# Redesigning a minibinder for the phosphodiesterase GdpP

The target was cyclic-di-AMP phosphodiesterase GdpP, from a bioreactor metagenome.

Target sequence, possibly a single domain: MVKQMFQDDMESFGDVATTVRSAELLPGGVALASVGEEMNNAPLIAAKSADELIGIKGIEAAFVLGRDGESISVSGRSLGNLNVQIICERLGGGGHLTMAGAQLMNTDLEEAEALVRTAIEHYMQEVQKAL

Starting binder: SYSDALSPEVREALERAFGRSPFADEYARALSRMAESGGAASELLSALAARARELSDELFRELRERFRGRLTIEDRADLLEIQYLWREDEARAQ

Structure prediction before any mutation:
């Protein structure tokens, strides 16, 4: 039992590394990634990957998607200079300035990623106008 | 085999720590990618080598925090992979 619990956690680390390596860097220092659909506990992997991504040079915010049963979980994180709460609210979710999320219903991972990308782009356009 | 970008002292310490593992080739590749990346990644490898006899989850977390904001995506992914391989080694030793 204890060995199985450690094995599950070890596979989680490998899945986080894979997810982080796959991340796409968008304009404005925003990272976007998706957890592979064959990975176990994708919402947890997504949250951990978003946390790791904001520790990377040049990344101000990160969004990672993962399948959560019939929905797609979105985890958003920021260093505090970009408001992930606003972005996740556009997606029907919410949270706080540096930590937010959403659940996207009636969609697949590809469509969900496009929706998240659009929300990020809209936010970044608004930020650019204010500068 | 380990990248020429590693100083002899760092290479020796890392090979001593990881070279006898069943995952020695995987370690060598990840460590070499970081060495070739240079800069902060090379500094991190030196710090890792200096403490390679006392590896722990806490050490890997400390390194990720110490180098927060200084590593590339590939560097951070490689560091996570090294920790993953190390945890696999620990699990096999039990």
């Amino acid at each position: 039992m204890v060995k199985q619990m450690f094995q599950d956690d070890m596979e989680s680390f490998g899945d986080v590394a894979t997810t982080v390596r796959s991340a796409e860097l968008l304009p404005g220092g925003v990272a976007l990634a998706s957890v592979g659909e064959e990975m176990n506990n994708a919402p947890l992997i997504a949250a951990k990957s978003a946390d790791e991504l904001i520790g990377i040079k040049g990344i101000e915010a990160a969004f990672v998607l993962g399948r959560d049963g019939e929905s797609i979980s979105v985890s958003g994180r920021s260093l505090g200079n970009l408001n992930v709460q606003i972005i996740c609210e556009r997606l029907g979710g919410g949270g706080h300035l540096t930590m937010a999320g959403a659940q996207l219903m009636n969609t697949d991972l590809e469509e969900a990623e496009a929706l998240v990308r659009t929300a990020i782009e809209h936010y970044m356009q608004e930020v650019q106008k204010a500068l | 085999s380990y990248s020429d970008a590693l100083s002899p002292e760092v290479r020796e310490a890392l090979e001593r720590a990881f070279g006898r593992s069943p995952f020695a080739d995987e370690y060598a590749r990840a460590l070499s990618r970081m060495a070739e990346s240079g800069g902060a990644a090379s500094e991190l490898l030196s710090a890792l080598a200096a403490r390679a006899r006392e590896l722990s989850d806490e050490l890997f977390r400390e390194l990720r925090e110490r180098f927060r904001g200084r590593l590339t995506i590939e560097d951070r992914a490689d560091l996570l992979e090294i920790q993953y391989l190390w945890r696999e080694d620990e699990a096999r030793a039990q």

All structures and effects on binding described here were computed predictions, not measurements.

1. The first candidate was R87M, in the binder's fifth helix, where arginine formed a salt bridge with the target's D9 and lay against M10 and F13. Predicted affinity was higher, making this the running best. Methionine touched the same residues and reached F6, suggesting that this largely greasy patch valued a flexible nonpolar chain over a charge pair.

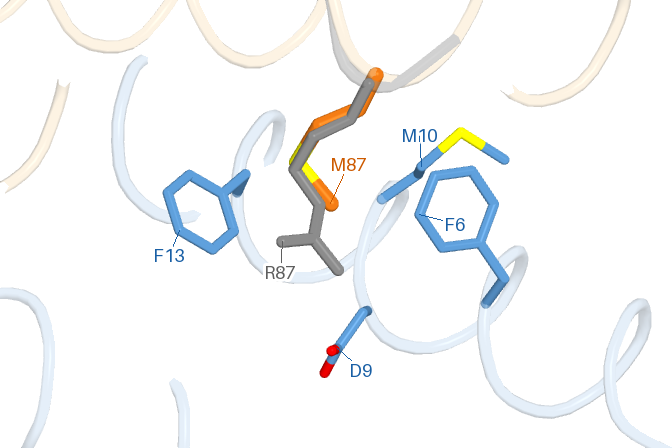
R87M beside the target's F6, D9, M10 and F13, with the old side chain gray, the new one orange and target residues blue. Only one of the repeated predictions is pictured each time, with dashes for its possible hydrogen bonds; the discussion ignores those that don't recur across predictions.

2. I73V shortened a fifth-helix residue that rested on the target's V20, R21, L25, I56 and I59. Predicted affinity fell sharply. Valine held only V20 and I56, so isoleucine's extra carbon probably helped fill this hydrophobic hollow.

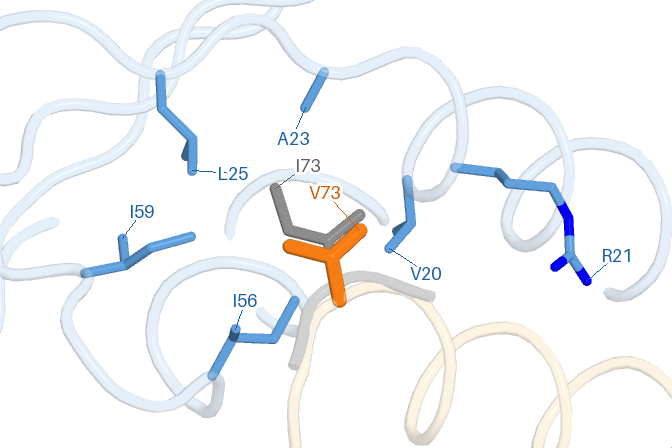
I73V among the target's V20, R21, L25, I56 and I59.

3. D78Q neutralized a fifth-helix aspartate that paired with the target's R21. The result was a much lower predicted affinity. The binder had no reliable placement, plausibly because an amide could not replace the charge attraction.

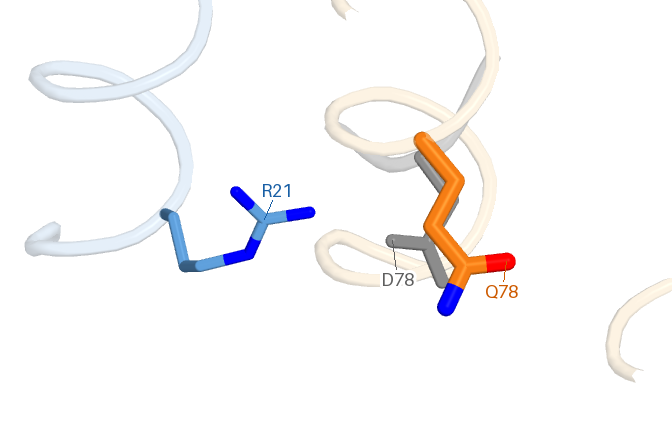
D78Q near the target's R21.

4. I73V/Y84S combined the shorter residue in the hollow with removal of a fifth-helix ring that covered the target's M10 and G14. Predicted affinity was lower than for the running best. Valine again held only V20 and I56, while serine hydrogen-bonded to the M10 backbone and touched F13. Those new contacts may explain why the loss was milder than with I73V alone.

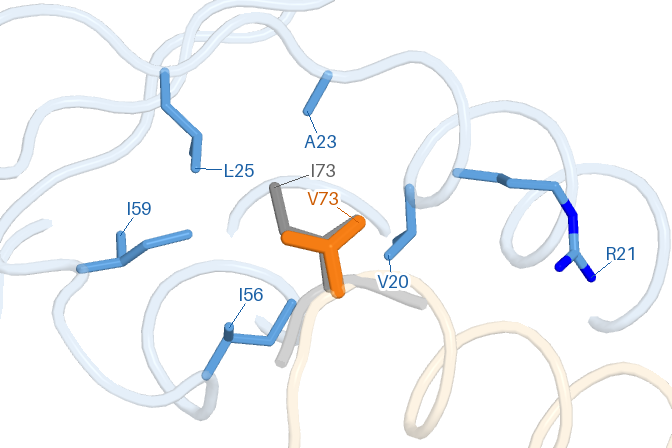
I73V with the target's V20, R21, L25, I56 and I59.

5. D78A/L80K replaced the same partner of the target's R21, along with a nearby leucine nestled against the target's F13, A17 and E52. Predicted affinity dropped steeply, and the docking became uncertain. Either losing the salt bridge or putting a charge on a mostly nonpolar surface could have been responsible.

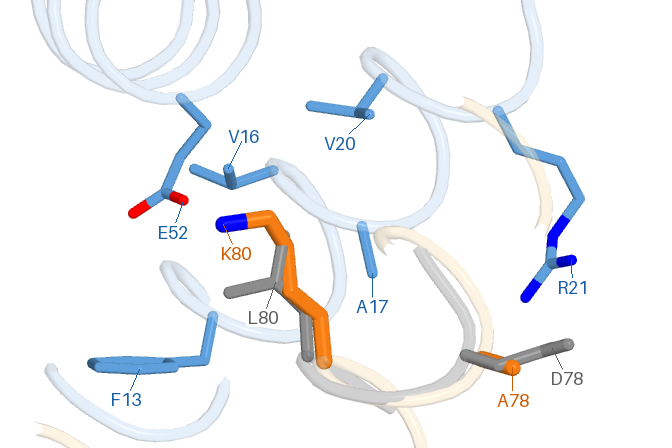
D78A/L80K overlaid on the earlier pose, near the target's F13, A17, R21 and E52.

6. In D57E/A91H, the fourth-helix aspartate had no consistent target contact, while the alanine near the binder's end touched the target's F6 and M10. This pair had higher predicted affinity and became the running best. H91 touched M10, E57 approached the target's like-charged D9, and the binder's R64 gained contact with F13 as its R76 left G55. These mixed shifts did not clearly explain the gain.

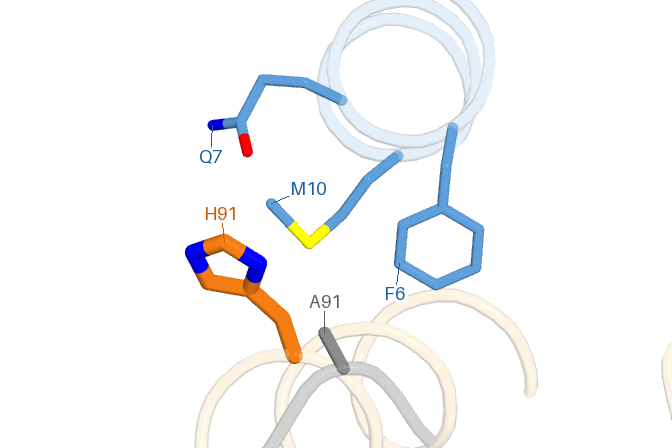
A91H near the target's F6, Q7 and M10.

7. R68E/E74M altered a fourth-helix arginine lying on the target's G55 and a fifth-helix glutamate salt-bridged to its R21. Predicted affinity was far lower. Both new residues touched the same partners, but the salt bridge was gone. That loss may have mattered, as may placing an acid near the target's D51 and E52.

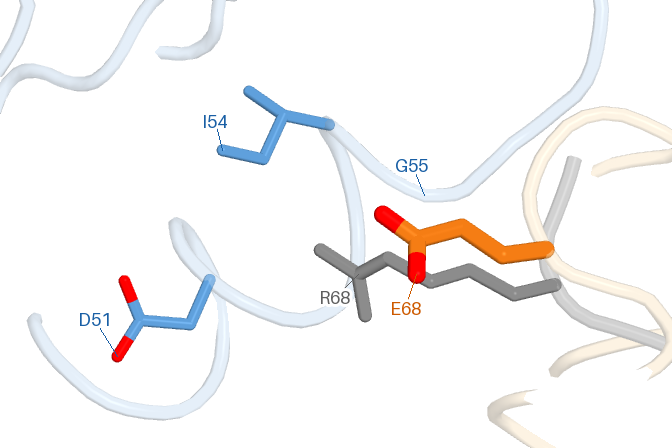
R68E beside the target's D51, I54 and G55.

8. L71K/E81I changed a loop leucine whose backbone hydrogen-bonded to the target's K57, and another fifth-helix acid paired with the target's R21. A large fall in predicted affinity followed, with no dependable binding geometry. Lysine may have repelled K57, and isoleucine could not form a salt bridge, but the two effects were not separated.

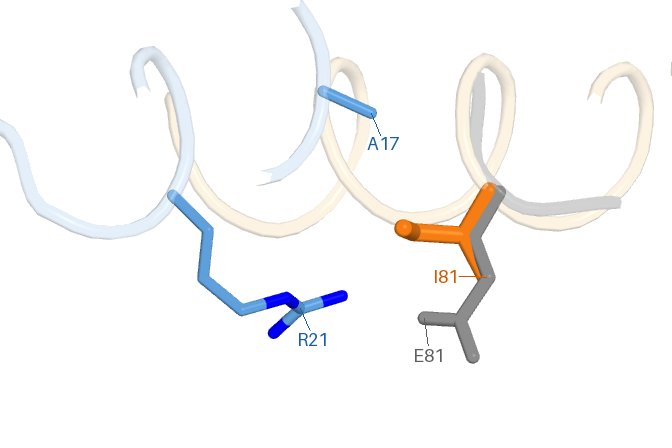
E81I near the target's A17 and R21.

9. L80F put a ring in place of the leucine seated among the target's F13, A17, V20 and E52. On its own, it left predicted affinity much lower. The binder no longer docked convincingly. Since both residues are hydrophobic, size or shape was the likely problem.

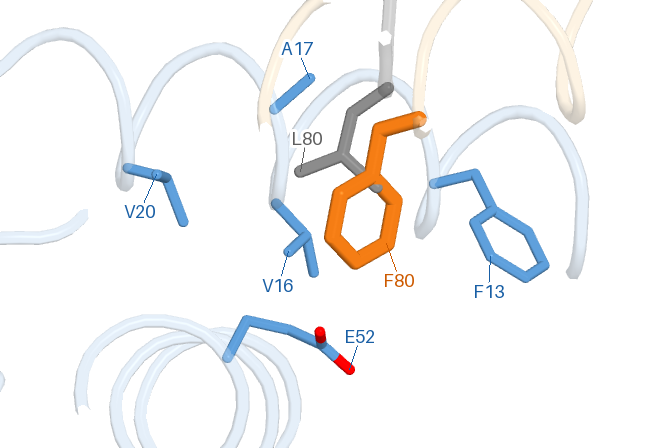
L80F among the target's F13, V16, A17, V20 and E52.

10. A77E/D78E lengthened two helix neighbors, an alanine pressed against the target's R21 and the aspartate paired with it. Predicted affinity came out far lower, and the placement was unresolved. Extra negative charge might seem to suit an arginine, but the longer chains perhaps crowded it or misaligned the salt bridge.

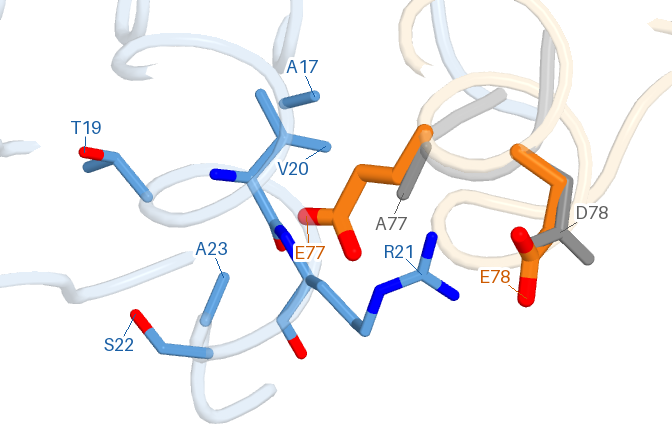
A77E/D78E overlaid on the earlier pose, around the target's A17, V20 and R21.

11. L80R/Q83F replaced the leucine between the target's F13 and V20, plus a glutamine one turn along that also touched F13. This candidate had much lower predicted affinity and no trustworthy pose. Arginine probably fitted leucine's snug site poorly, though the new ring could have contributed.

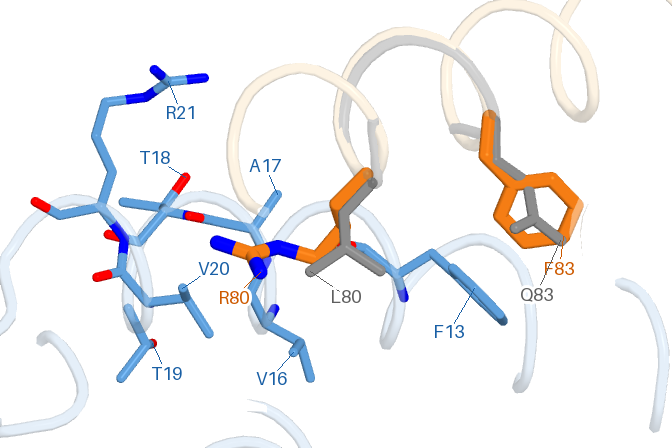
L80R/Q83F overlaid on the earlier pose, near the target's F13, A17 and V20.

12. M87Q/E88I changed the methionine spanning the target's F6, D9, M10 and F13, and the adjacent glutamate touching M10. Predicted affinity was essentially unchanged, so the running best stood. Q87 kept M10 and F13, I88 kept M10, and the binder's R64 lost F13. This end of the helix seemed tolerant, although opposing effects might have cancelled.

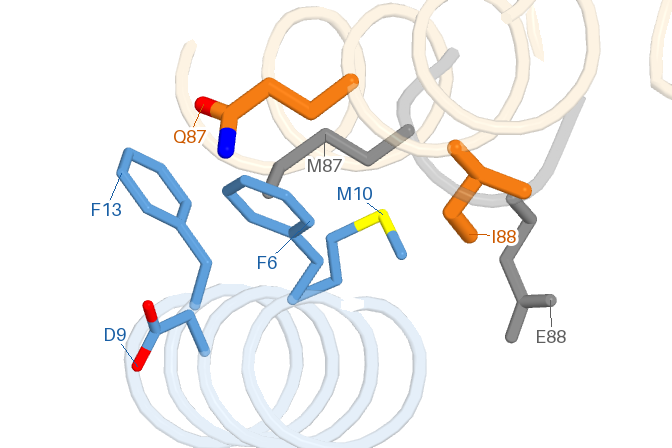
M87Q/E88I beside the target's F6, D9, M10 and F13.

13. E81D shortened an acid paired with the target's R21 while preserving its charge. Predicted affinity was lower. The salt bridge survived and the binder's H91 reached the target's K3, but the binder's R64 and Y84 both lost F13. Keeping the bridge with a shorter chain may have pulled the helix out of position.

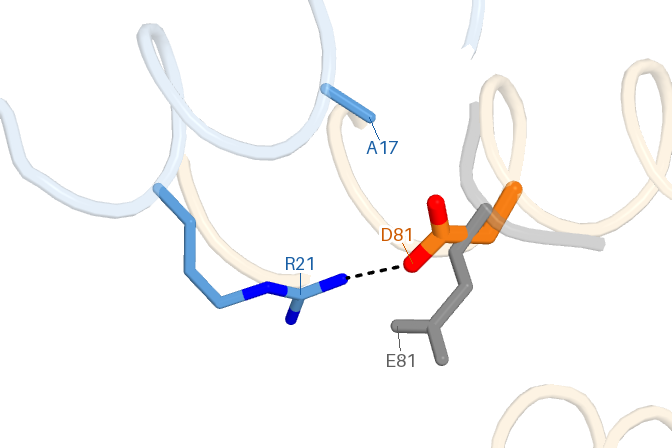
E81D near the target's A17 and R21.

14. G69Q/E88N replaced a loop glycine, whose backbone hydrogen-bonded to the target's G55, and the glutamate against the target's M10. Predicted affinity was far below that of the running best. With the docking uncertain, no contacts were available to explain why or to single out either replacement.

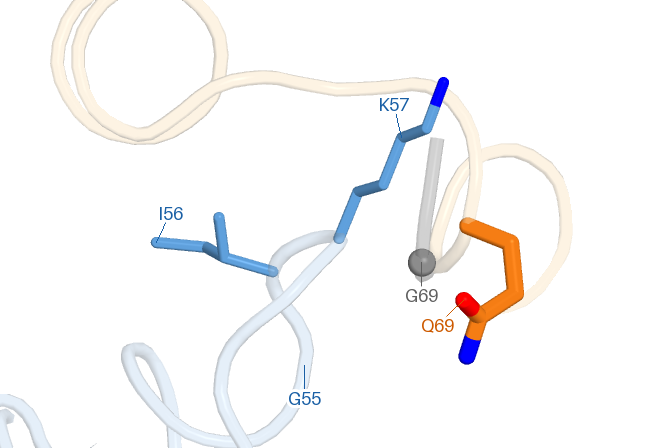
G69Q beside the target's G55, I56 and K57.

15. R76M replaced a fifth-helix arginine that formed a salt bridge with the target's E52 and leaned on I56. Predicted affinity rose, giving a new running best. Methionine kept I56 and gave up the bridge, while the binder's M87 lost the target's F6. A neutral chain probably suited the hydrophobic surface better, especially as the binder's R64 already paired with E52.

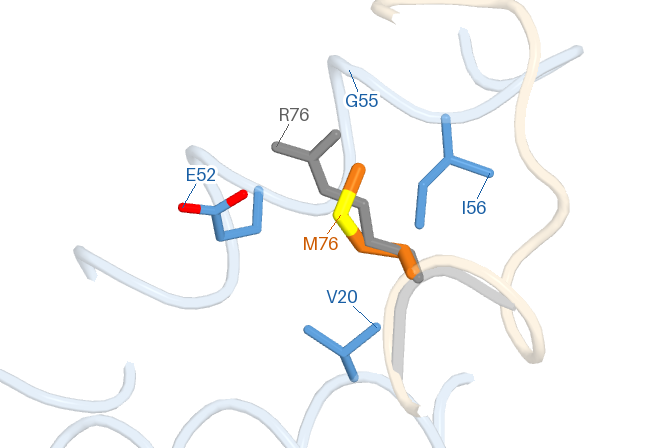
R76M among the target's V20, E52, G55 and I56.

16. R20S/G69Y changed two binder loop residues, an arginine with no persistent target contact and the glycine bonded to the target's G55. Predicted affinity stayed about level, and neither was kept. Serine remained uninvolved, while tyrosine preserved the backbone bond and lay against the target's G55 and L79. Position 69 apparently had room for a ring, but the added contact brought the pair no net gain.

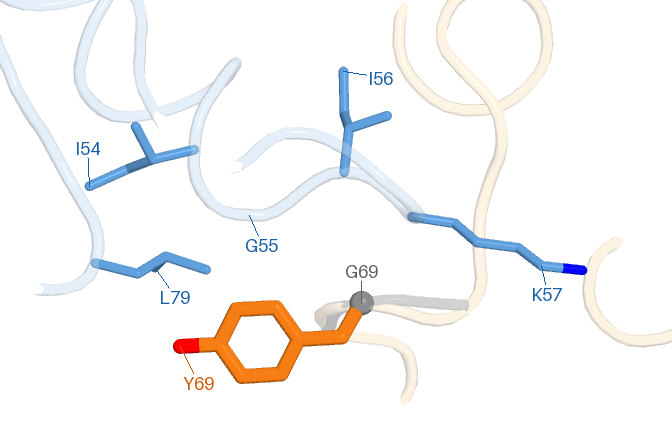
G69Y near the target's G55, K57 and L79.

17. R33Y/G69A replaced a second-helix arginine close to the target's like-charged R21, together with the glycine bonded to the target's G55. Predicted affinity was higher, and this became the running best. Y33 made no lasting contact, and A69 only grazed G55 and K57. The binder's R68 gained a salt bridge to the target's E52 and a hydrogen bond to its backbone. Meanwhile, the binder's I73 lost I56, L80 lost E52, and E74 lost its bridge to R21. Reduced repulsion or the repositioned R68 could account for the gain, but neither replacement was tested alone.

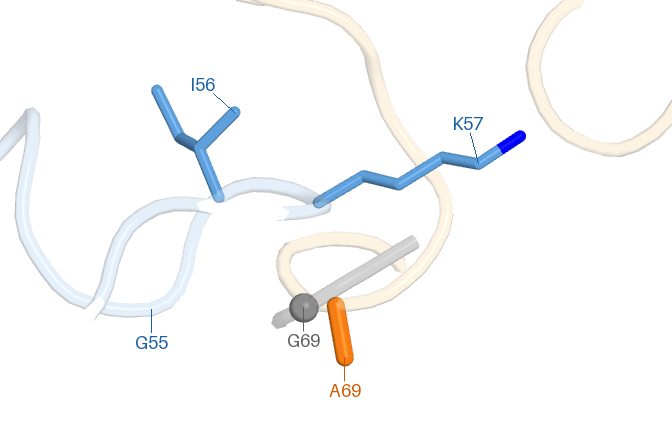
G69A beside the target's G55, I56 and K57.

18. R64D/A77R reversed the charge of a fourth-helix residue paired with the target's E52 and enlarged the alanine against its R21. Predicted affinity was much lower, with no settled placement. Each replacement set like charges together, so either could have disrupted the interface.

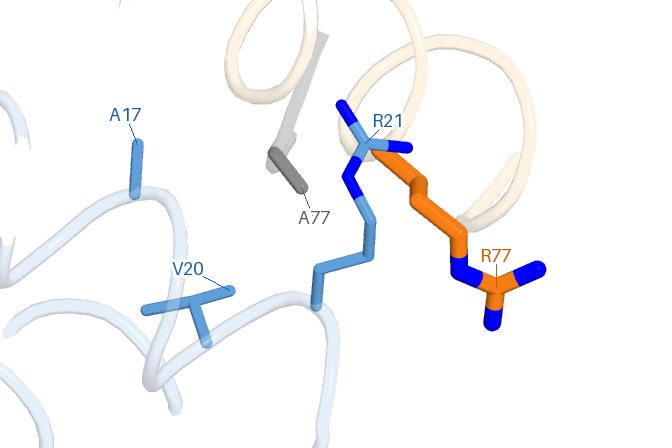
A77R overlaid on the earlier pose, near the target's A17, V20 and R21.

19. M76R restored the original arginine in place of the methionine resting on the target's I56. Predicted affinity fell a long way, and the binder lacked a credible pose. Earlier designs had docked with R76, so context evidently mattered. With the binder's R64 and R68 now both engaging the target's E52, another positive charge may have been especially unwelcome.

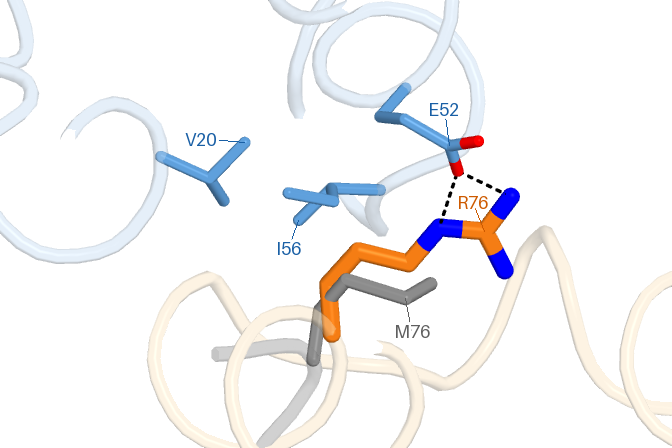
M76R near the target's V20, E52 and I56.

The best design overall was candidate 17, carrying R33Y/D57E/G69A/R76M/R87M/A91H. Its predicted affinity was far higher than that of the starting binder, and its interface was modelled with confidence.

Final binder: SYSDALSPEVREALERAFGRSPFADEYARALSYMAESGGAASELLSALAARARELSEELFRELRERFRARLTIEDMADLLEIQYLWMEDEHRAQ

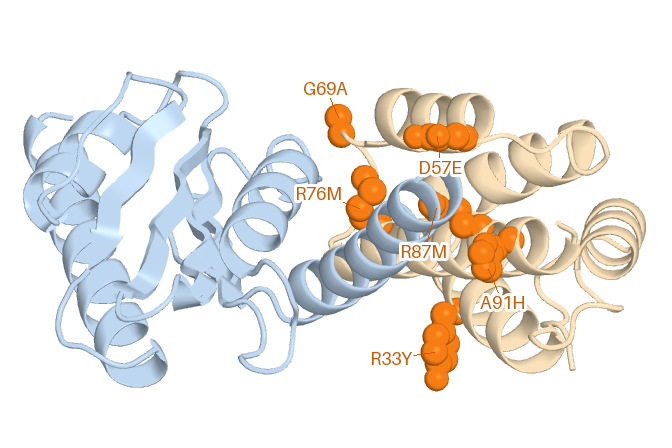
The final complex, with the target pale blue, the binder pale orange and side chains that differ from the start as orange spheres.

For this target, the predictions favored a closely fitted nonpolar face on the binder's fifth helix. That meant isoleucine at 73 against the target's V20 and I59, methionine at 76 on I56, and leucine at 80 against F13, A17 and V20. Farther along, the binder's Q83, Y84, M87, E88 and H91 covered the target's F6, M10 and F13 patch. Methionine was preferred over arginine at 87, though this region seemed more forgiving.

Around that face, the favored designs met the target's R21 with aspartate at binder position 78 and glutamate at 81, keeping a small alanine at 77. The binder's R64 and R68 paired with the target's E52, and its L71 backbone bonded to the target's K57. The predictions argued against shrinking 73, enlarging 80, returning arginine to 76, neutralizing 78 or shortening 81. Less directly, paired replacements warned against bulk at 77 and acids at 64 or 68.